Mutating a minibinder against an Actinomycetes O-methyltransferase

The target is an O-methyltransferase involved in polyketide biosynthesis, from Actinomycetes.

Target sequence: MAHEFVEIDTSVPHSARMWNYWLGGKDNYAVDRAAGDDFRALFPGIDFAARAGRAFLARAVRHLVVEAGVRQFLDIGTGLPTADNTHEIAQRHAPECRIVYVDNDPLVLAHARALLTGTREGATDYIHADIRDPETILARATDTLDLDRPVALVLFGILGLVPDEDDPWSLVRRLMEALPPGSYLALFDSPDTDPALLAARRKQAATGAIPYHSRRPEQIAAYFSGLEFLEPGLVPCTRWRPDEPPVDSPADLSTLGGIGRKP

Starting binder sequence: QPIRYIVKDEEVYDSLHDRLIESAEKYVALGKGDREEFQAEIERLRRAGENGKRRESIHEAAEFFLERVTNPNEKEFLEFLLAL

All structures and outcomes described here are computed predictions, and none has been measured in an experiment.

Does E74L raise, lower or preserve the starting binder's affinity for the target? It raises predicted affinity by a wide margin. In the binder's fourth helix, E74 only grazes target T117, and the leucine makes equally light contact with target R113 and A114. Binder R19 gains a hydrogen bond to target H111, while binder S15, S23 and N73 lose hydrogen bonds. These contacts do not explain so large a gain, though leucine may suit the helix and its packing better than a charged side chain. The E74L mutant becomes the current lead.

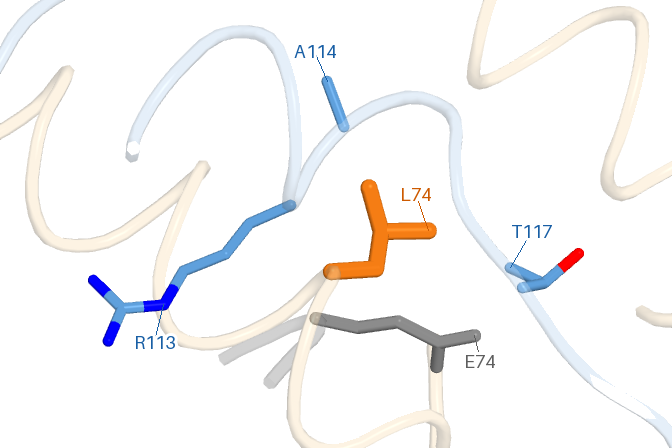
E74L, with the old side chain in gray, the new one in orange, and target R113, A114 and T117 in blue. Here and below, any dashes link polar atoms that lie close in one sampled model; the discussion ignores those that don't recur across predictions.

With F77V, is binding tightened or loosened? Greatly loosened, by the look of the prediction. Binder F77, also in the fourth helix, lies against target A110, R113 and A114, whereas valine reaches only A114. Small alanines leave room on the target helix for a large ring, which the short, branched valine probably cannot replace. The current lead keeps F77.

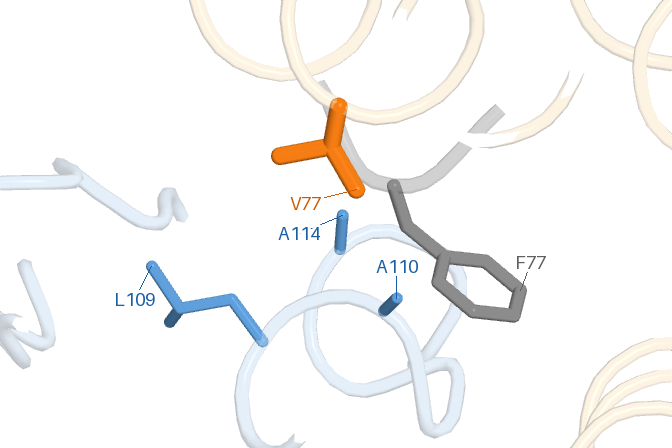
F77V beside target L109, A110 and A114, with the old binder laid onto the new pose.

Does P2E/R19K impair binding? No, predicted binding is left about as it is. Near the binder's N-terminus, E2 keeps proline's backbone hydrogen bond with target E4 and adds a hydrogen bond to target H3. In the first helix, K19 retains arginine's salt bridge with target D27 and its packing against target H111, A114 and L115, but not its hydrogen bond to H111. Both replacements seem to do much the same job as the originals, and neither is carried forward.

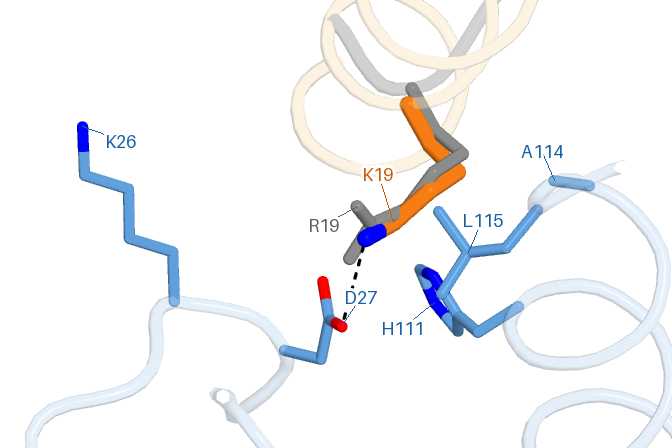
R19K among target K26, D27, H111, A114 and L115.

Is it true that K32Y would impair recognition of the target? True, recognition is predicted to suffer. Binder K32 sits in a loop with no lasting target contact. Tyrosine reaches target T117 and R120 and forms hydrogen bonds to the backbone of target G118 and R120, while binder I6 loses touch with target E7. The contacts do not account for the decline, a reminder that extra contacts need not make a better design. The mutation is dropped.

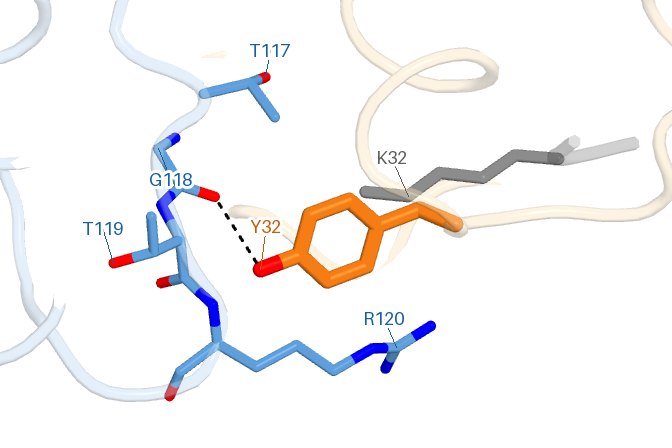
K32Y next to target T117, G118, T119 and R120.

Should I expect I6M to boost binding? No, expect essentially no change. Binder I6 lies in the first strand, where its backbone hydrogen-bonds with target V6 and I8. Methionine keeps those bonds and the contact with target E7, but gives up packing against target F5. Backbone pairing may matter more here than the exact shape of the hydrophobic side chain. The current lead retains I6.

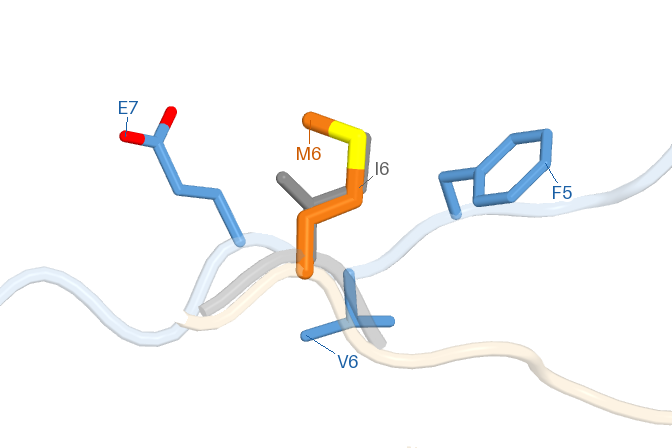
I6M alongside target F5, V6 and E7.

Does S23K/F80M raise, lower or preserve binding? It lowers predicted binding sharply. In the current lead, S23 of the first helix sits against target A114, and F80 of the fourth helix covers target I8, P106 and A110. The mutant cannot be placed reliably on the target, so its contacts are unknown. Lysine may crowd a spot suited to serine, or methionine may be a poor substitute for a rigid ring, but the two effects cannot be separated. Neither mutation is kept.

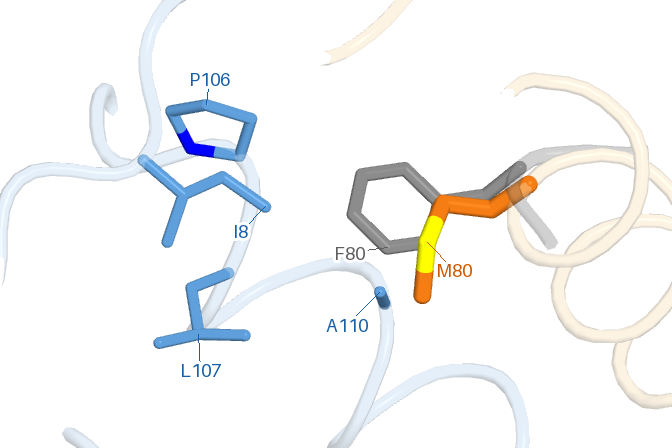
F80M shown with target I8, P106, L107 and A110.

With Q1S/I3V, is binding tightened or loosened? Seemingly neither, as computed. Serine gives up the contact that the binder's terminal Q1 makes with target A2, while valine in the first strand rests on target V6 just as isoleucine does. This end of the binder appears to tolerate smaller side chains, and the current lead is unchanged.

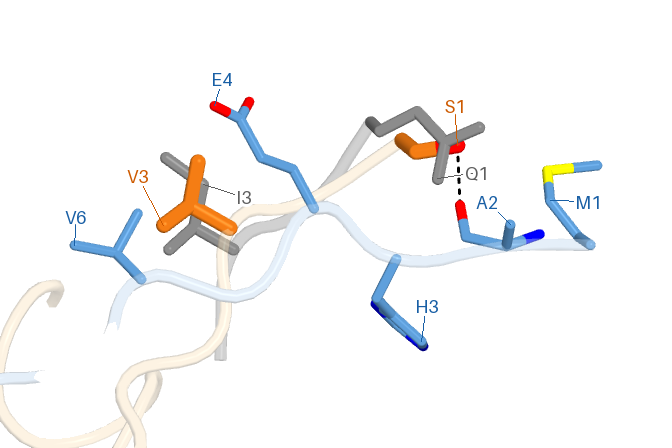
Q1S and I3V with target M1, A2, H3, E4 and V6.

Does I3L/F77V impair binding? Yes, modelled binding is severely impaired. The binder shifts on the target. In its strand, L3 only brushes target E4 and V6, where I3 packs against V6, and binder P2 loses its backbone bond with target E4. Binder V77 meets target V108 instead of the A110, R113 and A114 patch. Since F77V is very harmful alone, it could explain the decline, leaving the role of I3L uncertain. Both are discarded.

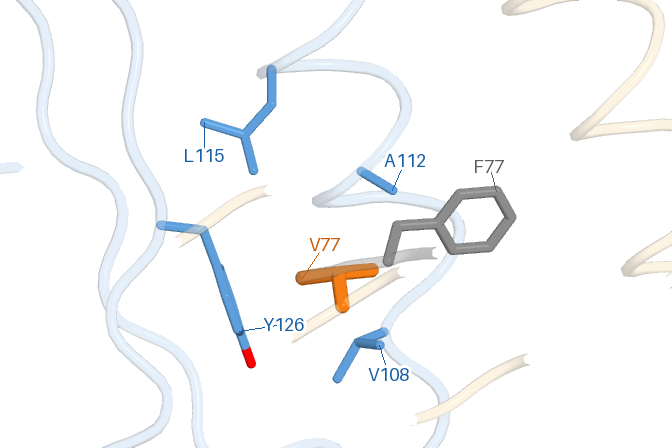
F77V with target V108, A112, L115 and Y126, the old binder overlaid on the new pose.

Suppose I say that L74V/F80Y would impair recognition: is that true? True, and the predicted loss is large. Both mutations fall in the binder's fourth helix. V74, like leucine, only skims the target, while Y80 keeps phenylalanine's contacts with target P106 and A110 but loses target I8. The added hydroxyl may sit badly in this nonpolar patch, and valine favors helices less than leucine does, so either could be responsible. The current lead keeps L74 and F80.

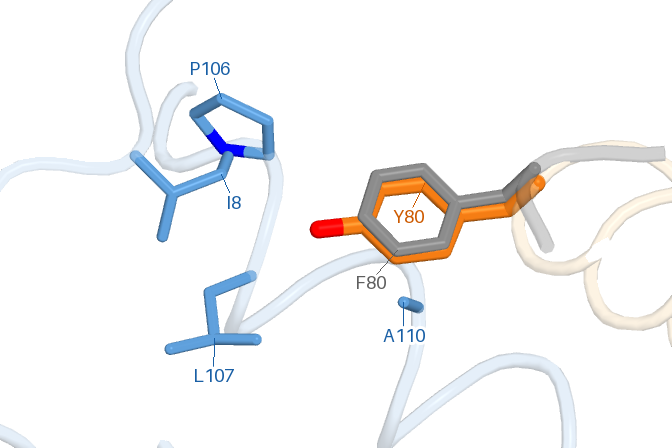
F80Y near target I8, P106, L107 and A110.

Should I expect Y5E to boost binding? No, expect a steep decline. From the binder's strand, Y5 lies across target V6, I8 and P106, whereas glutamate finds no stable partner. The binder moves, and its P2 and I3 lose contacts with the target's N-terminal segment. A carboxylate is a poor match for this hydrophobic surface, and the ring probably helps hold the paired strands in place. Y5 stays.

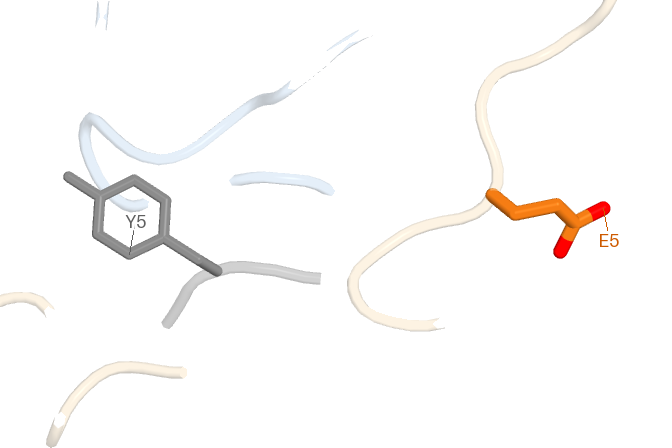
Y5E, with the old binder laid onto the new pose and no target residue close enough to draw.

Does K8R/R19F raise, lower or preserve binding? It lowers computed binding a great deal. In the loop after the binder's strand, R8 maintains lysine's salt bridge with target E7. F19 still touches target H111 and A114, but loses the D27 salt bridge, the H111 hydrogen bond and the L115 contact. Nearby, binder E22 and S23 lose their packing on target L115 and A114. This suggests that a bulky ring disturbs the seating of the first helix, although R19F is not tested alone. The pair is set aside.

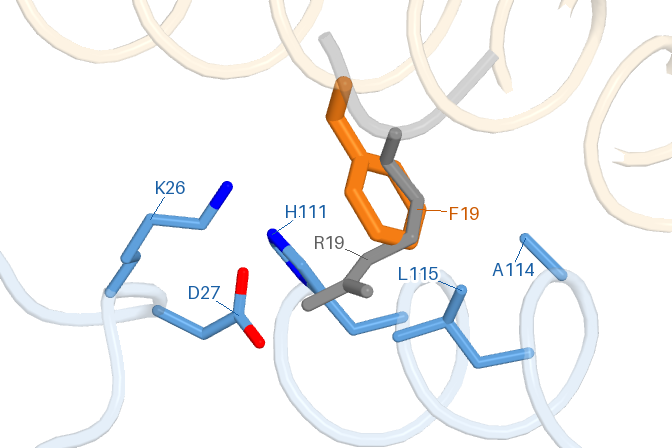
R19F with target K26, D27, H111, A114 and L115.

With P2Q, is binding tightened or loosened? Apparently neither, according to the prediction. Like proline, glutamine at binder position 2 rests against target H3 and makes the backbone hydrogen bond with target E4. Together with the earlier glutamate, this suggests that the side chain here matters little. The current lead keeps P2.

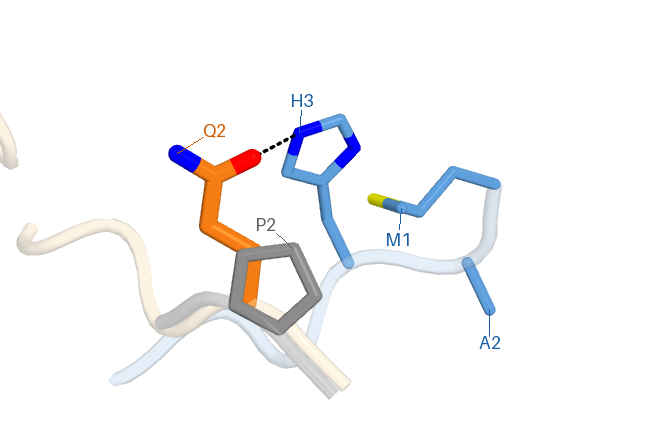
P2Q beside target M1, A2 and H3.

Does R19L/K26R impair binding? No, it improves predicted binding. In the binder's first helix, L19 gives up the salt bridge with target D27 and the hydrogen bond to target H111, yet still packs against H111, A114 and L115. Binder R26 keeps lysine's hydrogen bond to the backbone of target L115 and also leans on that residue. Binder S23 and N73 regain hydrogen bonds to the backbone of target A114 and T124, respectively. A close fit around target A114 and L115 seems to matter more than the salt bridge, though neither mutation can take the credit alone. Both join E74L in the current lead.

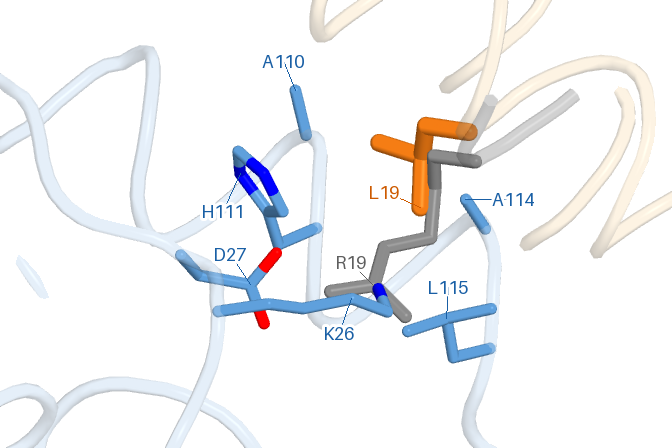
R19L among target K26, D27, A110, H111, A114 and L115.

Is it true that L19V/F77V would impair recognition? True, predicted recognition is far poorer. Both helical positions lose reach: binder V19 keeps target H111 and L115 but loses A114, and binder V77 keeps target A110 and A114 but loses R113. The result matches the other mutants carrying F77V, so it says little about valine at position 19. Neither mutation is adopted.

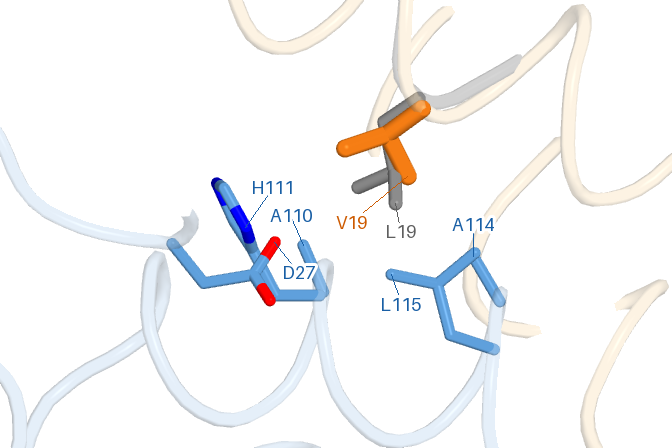
L19V with target D27, A110, H111, A114 and L115.

Which design comes out best overall? It is E74L/R19L/K26R, which has a confidently modelled interface and is predicted to bind far better than the starting binder.

Final binder sequence: QPIRYIVKDEEVYDSLHDLLIESAERYVALGKGDREEFQAEIERLRRAGENGKRRESIHEAAEFFLERVTNPNLKEFLEFLLAL

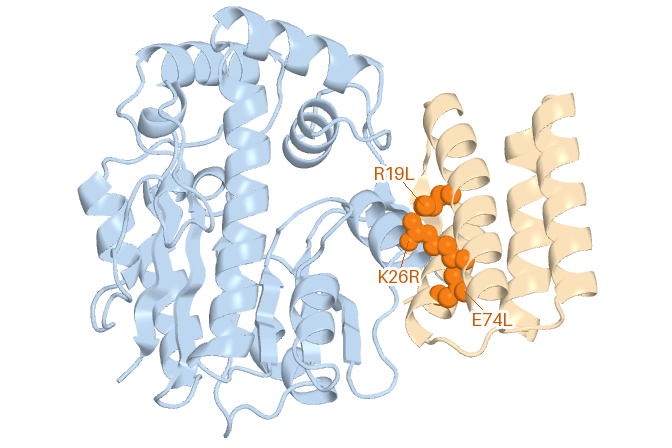
The whole final complex, with the target in pale blue, the binder in pale orange and the side chains that differ from the start as orange spheres.

What does this target want from a binder? The predictions favor a strand whose backbone pairs with target E4, V6 and I8, together with aromatic side chains over the neighboring nonpolar surface. Binder Y5, on target V6, I8 and P106, and binder F77, on target A110, R113 and A114, have the clearest support. Phenylalanine also looks preferable at binder position 80, although that evidence comes from double mutants. Around this core, binder K8, E11, E22 and E76 form salt bridges with target E7, R33, K26 and R113, respectively.

The predictions also favor leucine over glutamate at binder position 74, and leucine at 19 combined with arginine at 26, both against target L115. Binder positions 1, 2, 3 and 6 accept some changes with little effect. The changes to avoid are glutamate at 5, valine at 77 and tyrosine at 32. With less certainty about the individual causes, the predictions also argue against phenylalanine at 19, lysine in place of the small serine at 23, and valine at 74.